The target was a DUF3168 domain-containing protein from the canis group. Its site combined strands rich in tyrosine with neighbouring loops carrying both aliphatic and polar side chains.

Target sequence: MTNITKEIFNSIIKLFKSNNNLTNTITDIYDVIPNKVSLPYIYIYISNLKTLNTFNSNMLKIQLSCKIYCYQSNTLYTILNLITDLLVNHKSDIPNFEYEIAPEYSYNTNQHNEIAYALLNFTILAKKTHVNTTTN

Starting design, a 68-residue minibinder: PNFSVKKVVEIVKEYKAMELFPLPDFKDELMEKAGMTEDQAEFVYIYFFIQGKDELTDEAIAKIDALQ

Backbone model:
Amino acid sequence: MTNITKEIFNSIIKLFKSNNNLTNTITDIYDVIPNKVSLPYIYIYISNLKTLNTFNSNMLKIQLSCKIYCYQSNTLYTILNLITDLLVNHKSDIPNFEYEIAPEYSYNTNQHNEIAYALLNFTILAKKTHVNTTTN
Amino acid sequence: PNFSVKKVVEIVKEYKAMELFPLPDFKDELMEKAGMTEDQAEFVYIYFFIQGKDELTDEAIAKIDALQ
Repeated sequence: MTNITKEIFNSIIKLFKSNNNLTNTITDIYDVIPNKVSLPYIYIYISNLKTLNTFNSNMLKIQLSCKIYCYQSNTLYTILNLITDLLVNHKSDIPNFEYEIAPEYSYNTNQHNEIAYALLNFTILAKKTHVNTTTN
Repeated sequence: PNFSVKKVVEIVKEYKAMELFPLPDFKDELMEKAGMTEDQAEFVYIYFFIQGKDELTDEAIAKIDALQ
């Protein structure tokens, strides 16, 4: 695993935590779920990682998943809208790497035992920023 | 039912002893060893770990069975 994948993952968590409307709506965001949780919460994880080798670049295709659990469906859709708005407007903040969030995302929703939940999937395309070595 | 209640209870006991909860592994184990569908495994997670239930009642088993 490359260090850049961890940095991108942490950058997305930081993005979510930077939005007051989202953090006032949810209890927490987990990359590792504790055994005891309070709703609403977001569980975020890497669901797939693929390298794409192209001319002049090494690219990573990182598929991220968010599981969201809520007591109410209206809260669930509020969280989904906040997350997707953040993802659409996000700019890369990692030095020496450029990443973008693909404009296509998908989610599904369901309910068991009066708990509403969703799985949101999105993709990040990342490549290393070329470093100019011509100083000699 | 399409799943083994005995295996579900065994797997839930194992995971309840953990401090951190590896949800993908939990669901995969329910699907592979107990014969559950993904939707049934999700119900079990919610039932035991979000709602904090202690035992799998006959009513719960019937609800899970309906999720095939």

Each step made several changes to the parent, the best binder so far. All structures and outcomes came from comparing computer predictions of the complex, and none was measured.

Step 1 was K27N+I46D+Y47E. On binder helix 3, Ile46 had nestled against target Tyr69, His112, Ile115 and Tyr117, while Tyr47 grazed target Asn113. Lys27, on helix 2, lay near the like charge of target Lys67. In the model, the changes appeared to leave the binder far worse at binding, and it could not be placed reliably. A carboxylate in a largely hydrophobic patch was a plausible cause, though I46D was not tested alone.

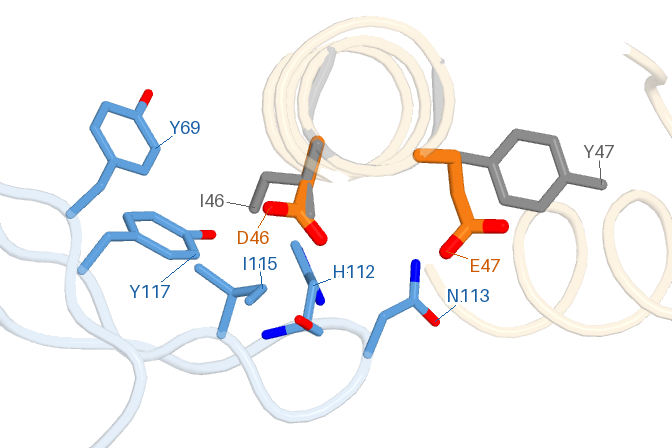
I46D+Y47E overlaid on the parent's pose near target Tyr69, His112, Ile115 and Tyr117, with old side chains gray, new ones orange and target residues blue. Dashes in these pictures mark polar contacts in a single prediction; the discussion ignores those that don't recur across predictions.

Step 2, E19D+L20P+P22N, altered the binder loop after helix 1. Glu19 had shared a backbone hydrogen bond with target Asn35, Leu20 had rested on target Val32, and Pro22 had no steady partner. Predicted affinity was roughly maintained, and the parent stayed. Asp19 still bonded to the target Asn35 backbone, Pro20 still met target Val32, and Asn22 only brushed target Tyr43, so the loop seemed to do much the same job.

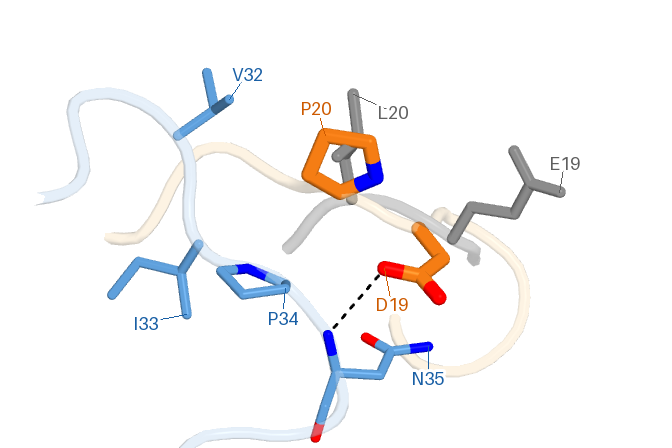
E19D+L20P beside target Val32, Ile33, Pro34 and Asn35.

Step 3 was E19Q+L23A+E42D. Besides Glu19, it replaced helix 2's Leu23, which lay against target Ile33 and Tyr43, and helix 3's Glu42, which formed a salt bridge with target Lys67, hydrogen-bonded to target Tyr69 and touched target His112 and Tyr117. The variant was predicted to rank far below the parent, and no dependable pose emerged. Shorter side chains at 23 and 42 may have failed to reach their partners, even though aspartate kept the charge.

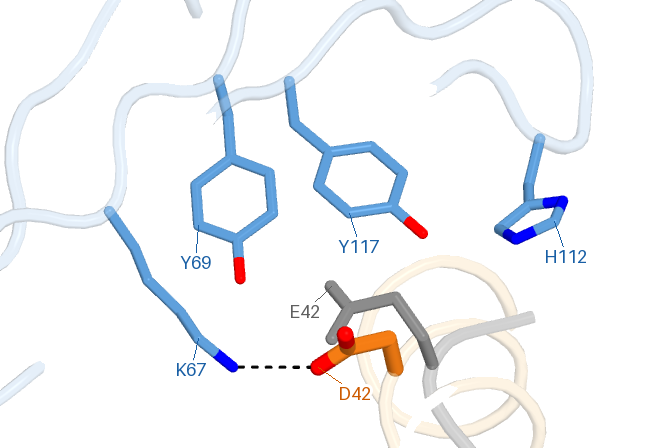
E42D with target Lys67, Tyr69, His112 and Tyr117.

Step 4, F21L+E42F+K63P, again replaced the salt-bridging Glu42. Binder Phe21 had paired its backbone with target Ile33, and Lys63 had skimmed target Asn113. The computed outcome for target engagement was a large loss, with no trustworthy arrangement of the complex. Phenylalanine cannot form a salt bridge, and proline could have distorted helix 4, but the effects were not separated.

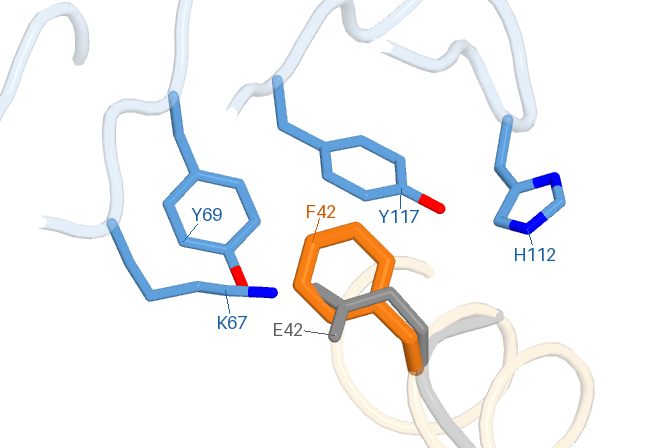
E42F overlaid on the parent's pose near target Lys67, Tyr69, His112 and Tyr117.

Step 5 was E19R+L20R+P24N, at binder positions that had contacted target Asn35, Val32 and Tyr43, respectively. In predicted binding, the variant was superior, and it became the parent. Arg19 kept the backbone bond. Arg20 hydrogen-bonded to the backbone of target Val32 and lay along target Ile33 and Pro34, while Asn24, on helix 2, spanned target Tyr43 and Tyr45. The binder's Leu23 also gained a backbone hydrogen bond to target Tyr43. Broader coverage of loop and strand probably helped.

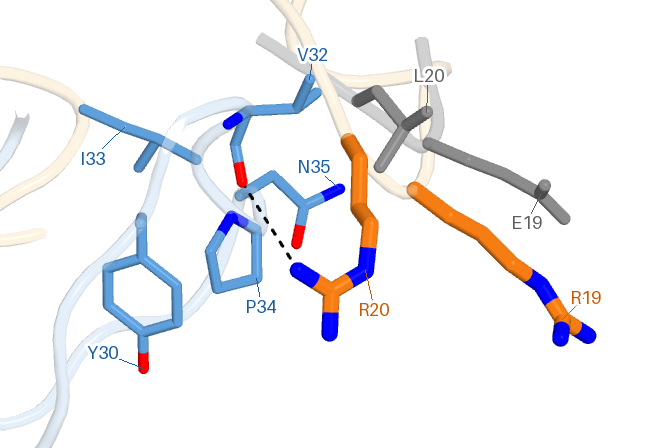
E19R+L20R beside target Val32, Ile33, Pro34 and Asn35.

Step 6, R20E+E42F+F49N, replaced the new Arg20 on the target loop, Glu42 opposite target Lys67, and helix 3's Phe49, which leaned on target Asn35. The modelled binder appeared much worse at binding and had no well-defined position. As in steps 3 and 4, removing Glu42 was a likely contributor, again confounded with other changes.

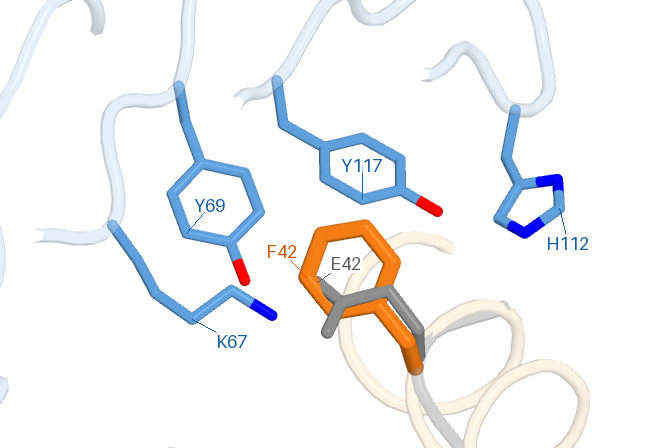
E42F superimposed on the parent's pose, with target Lys67, Tyr69, His112 and Tyr117.

Step 7 was R19D+R20E+I50N. The two arginines had followed the target loop from Val32 to Asn35, and Ile50, on binder helix 3, had touched target Leu39, Tyr69 and Ile115. Predicted affinity decreased. Asp19 kept the backbone pairing, but Glu20 merely rested on target Val32. Asn50 held target Leu39 and hydrogen-bonded to target Tyr41, yet left target Tyr69 and Ile115. Thinner contact at either 20 or 50 could explain the drop.

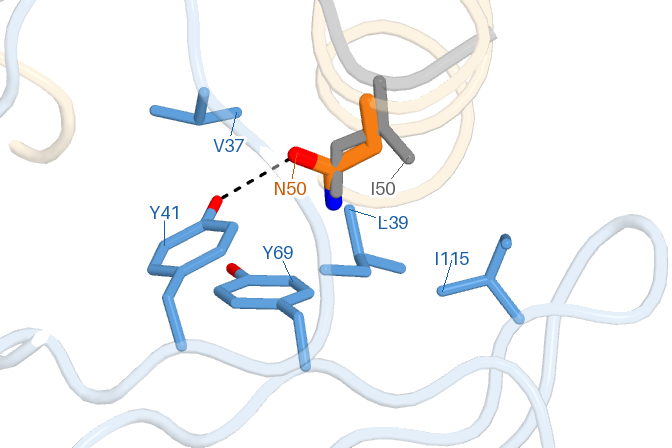
I50N among target Leu39, Tyr41, Tyr69 and Ile115.

Step 8 was M18F+F49L+L67A. Binder Met18 had made a backbone hydrogen bond to target Asn35, which Phe49 also touched, and Leu67 on helix 4 had met target His112. The prediction ranked this variant far below the parent. Phe18 and Ala67 made only glancing contact, Leu49 made no steady contact, and binder Glu42 lost some packing. The smaller residues at 49 and 67 may have loosened the fit against both target loops.

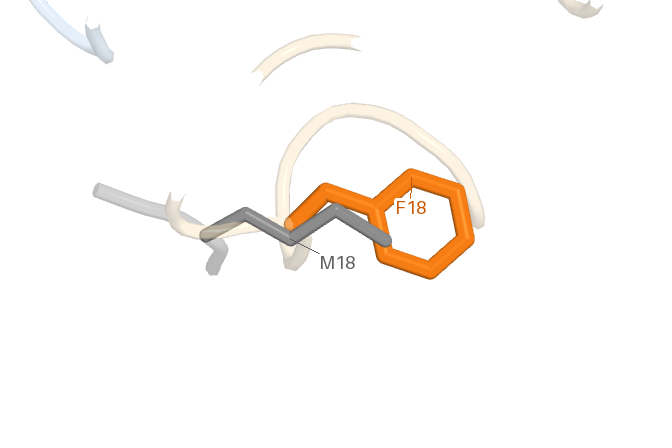
M18F, with no target residue near enough to be drawn.

Step 9, M18K+P22N, concerned the binder loop, where Met18 bonded to target Asn35 and Pro22 now grazed target Val32 and Tyr43. The predicted outcome for engagement was an improvement, and both changes were carried forward. Lys18 preserved the backbone bond, while Asn22 and binder Asn24 each gained a hydrogen bond to target Tyr43. Asn22 had made no such bond in step 2, so its usefulness perhaps depended on its neighbours.

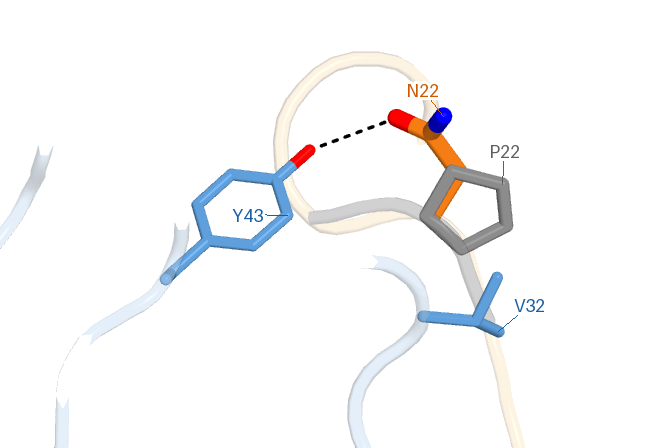
P22N beside target Val32 and Tyr43.

Step 10 was F21L+F43H. Binder Phe21 had paired with the target Ile33 backbone, and Phe43, on helix 3, had covered target His112 and Asn113. In modelled binding, the variant was inferior to the parent. Leu21 retained the pairing, and His43 touched target His112 and hydrogen-bonded to target Asn113. However, binder Asn22 and Asn24 lost bonds to target Tyr43, suggesting that the loop had shifted.

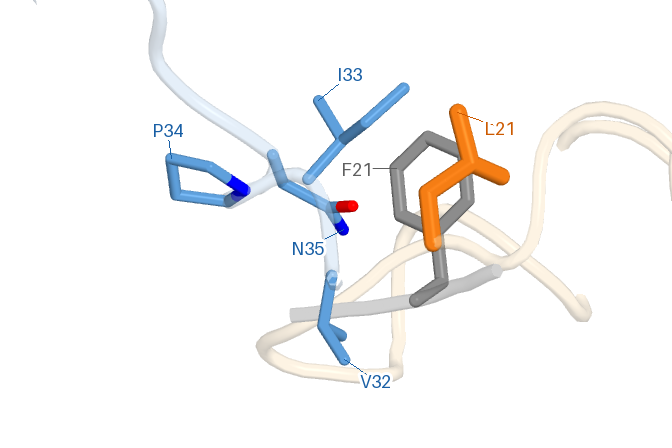
F21L beside target Val32, Ile33, Pro34 and Asn35.

Step 11 was K16H+F43T+F49Q. Lys16, on binder helix 1, had made a backbone hydrogen bond to target Asn35, Phe49 had leaned on that same residue, and Phe43 on target His112 and Asn113. In the model, binding appeared far worse. His16 kept its bond and Thr43 hydrogen-bonded to target His112, but Gln49 scarcely reached the target, and the binder's Glu42 salt bridge disappeared. Polar side chains were probably poor substitutes for the broad rings.

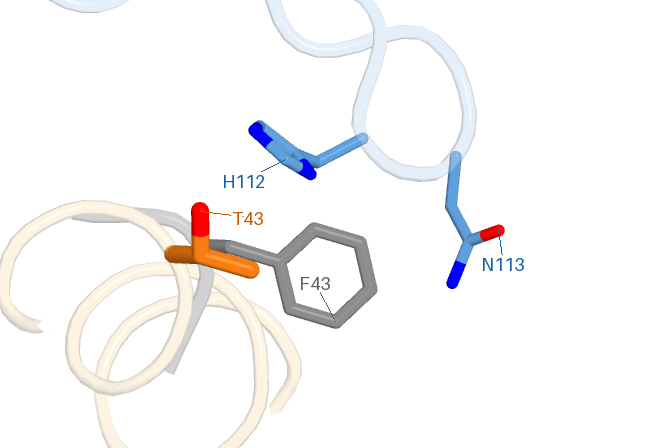
F43T with target His112 and Asn113.

Step 12 was K16R+F21H+K27A. Binder Lys16 and Phe21 had bonded to target Asn35 and Ile33, respectively, and Lys27 still faced target Lys67. Computed affinity was about the same, so the parent was retained. His21 kept the backbone pairing and added hydrogen bonds to target Ile33 and Asn35, Arg16 lost its bond, and Ala27 had no steady contact. The new bonds and relief of repulsion may have been offset by losses nearby.

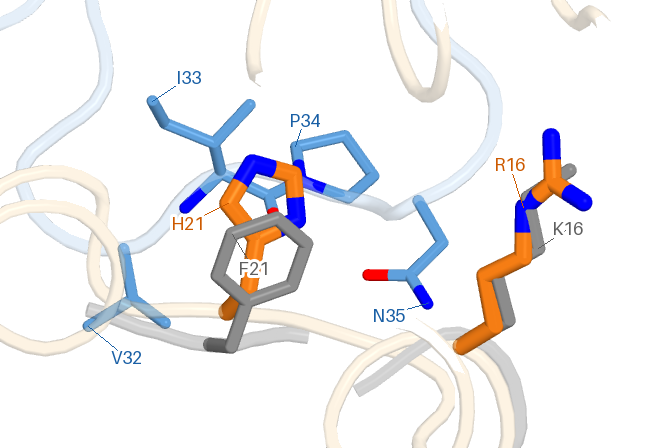
K16R+F21H near target Val32, Ile33, Pro34 and Asn35.

Step 13 was L23I+F43S+Y45L. Binder Leu23 had touched target Ile33, Tyr43 and Tyr69, and Phe43 had covered target His112 and Asn113. The binder's Tyr45 had hydrogen-bonded to target Tyr41 and rested on target Tyr69. The variant was expected to rank far below the parent. Ile23 no longer reached target Tyr69, Leu45 hardly did and lacked the hydrogen bond, and Ser43 offered only a bond to target His112. Lost packing around the target's aromatic residues was the likely cost.

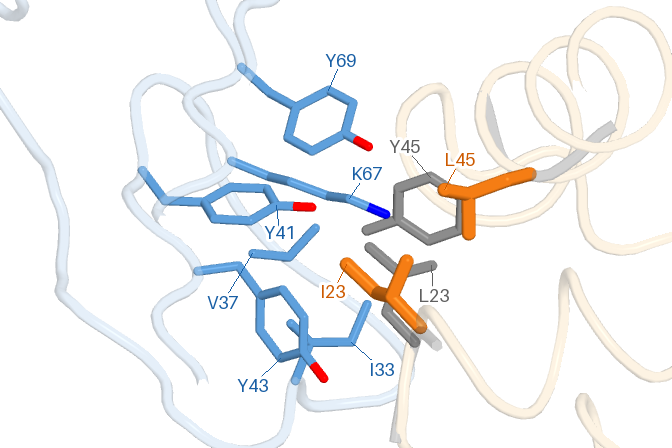
L23I+Y45L among target Ile33, Tyr41, Tyr43 and Tyr69.

Step 14, F21W+I50V, enlarged the binder residue paired with target Ile33 and trimmed the one touching target Leu39, Tyr69 and Ile115. The modelled outcome was a large loss of engagement. Trp21 kept the pairing, but neighbouring binder residues lost contacts with target Pro34 and Asn35, and Val50 fell short of target Tyr69. A displaced loop, reduced bulk at 50, or both could have been responsible.

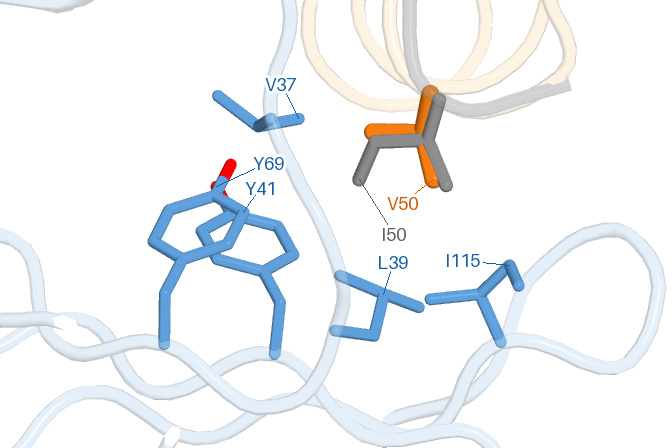
I50V among target Leu39, Tyr41, Tyr69 and Ile115.

Step 15 was K27T+I50H+Q51L. Binder Lys27 had faced target Lys67, Ile50 had touched target Leu39, Tyr69 and Ile115, and Gln51, just past helix 3, had hydrogen-bonded to target Asn113. The variant was predicted to be a superior binder and became the parent. Thr27 removed the like charge, and binder Asn24 bonded to target Lys67. His50 gave up target Tyr69 but hydrogen-bonded to target Tyr41 while keeping target Leu39 and Ile115, a combination neither asparagine nor valine had achieved. Leu51 spread over target Asn113, Glu114 and Ile115. Any of these might have contributed.

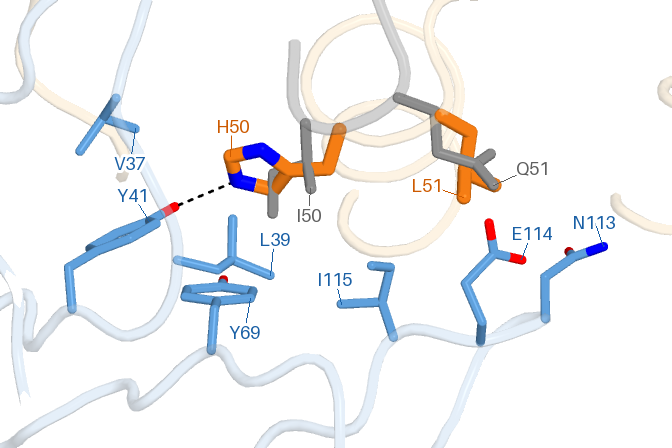
I50H+Q51L with target Leu39, Tyr41, Asn113, Glu114 and Ile115.

Step 16 was F21S+I46Q. Binder Phe21 had paired with target Ile33, and Ile46 had sat among target Tyr69, His112, Ile115 and Tyr117. The changes appeared to leave the modelled binder far worse at binding, with its placement unresolved. As in step 1, a polar residue at 46 probably suited this patch poorly, although losing the ring at 21 may also have mattered.

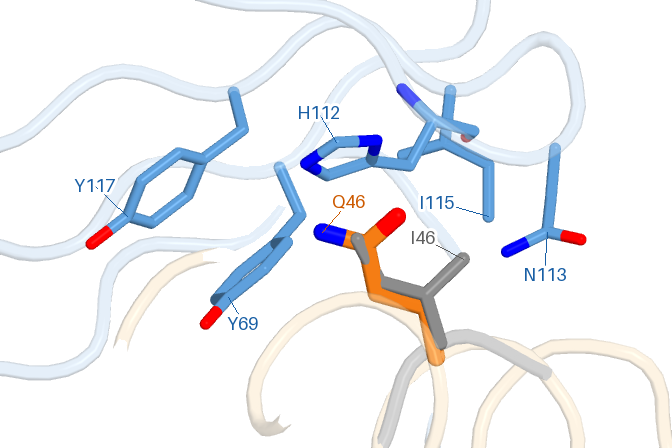
I46Q overlaid on the parent's pose near target Tyr69, His112, Ile115 and Tyr117.

The best design came from step 15 and carried M18K+E19R+L20R+P22N+P24N+K27T+I50H+Q51L. It was predicted to bind far better than the start, through a confidently modelled interface.

Final sequence: PNFSVKKVVEIVKEYKAKRRFNLNDFTDELMEKAGMTEDQAEFVYIYFFHLGKDELTDEAIAKIDALQ

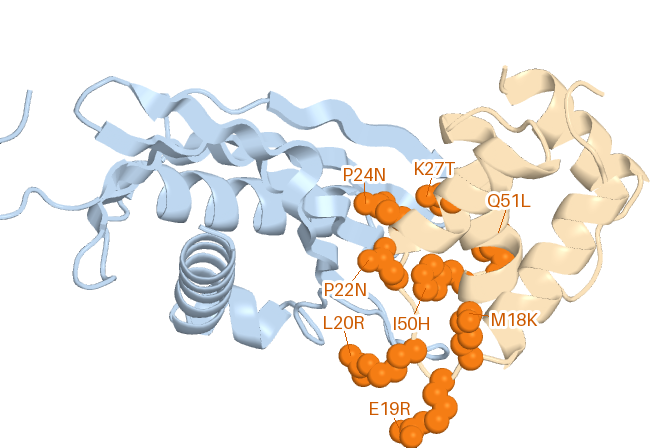
The whole final complex, with the target pale blue, the binder pale orange and side chains that differ from the start as orange spheres.

Because changes always came in groups, preferences at single positions remained inferences. On binder helix 3, the predictions favored glutamate at 42 to reach target Lys67, hydrophobic isoleucine at 46, tyrosine at 45 for target Tyr41 and Tyr69, and phenylalanine at 43 and 49. At the end of that helix, they favored histidine at 50, able both to pack and to hydrogen-bond, beside leucine at 51.

In the binder loop and helix 2, they favored backbone bonds from 19 and 21 to target Asn35 and Ile33, arginine at 20, and a medium-sized ring at 21. Leucine at 23 flanked by asparagines suited target Tyr43, and a neutral residue at 27 avoided a like charge beside target Lys67. The predictions disfavored combinations that shortened or removed the acid at 42, made 46 polar, made 20 acidic, or replaced the aromatic residues of helix 3 with smaller ones, even where a new hydrogen bond formed.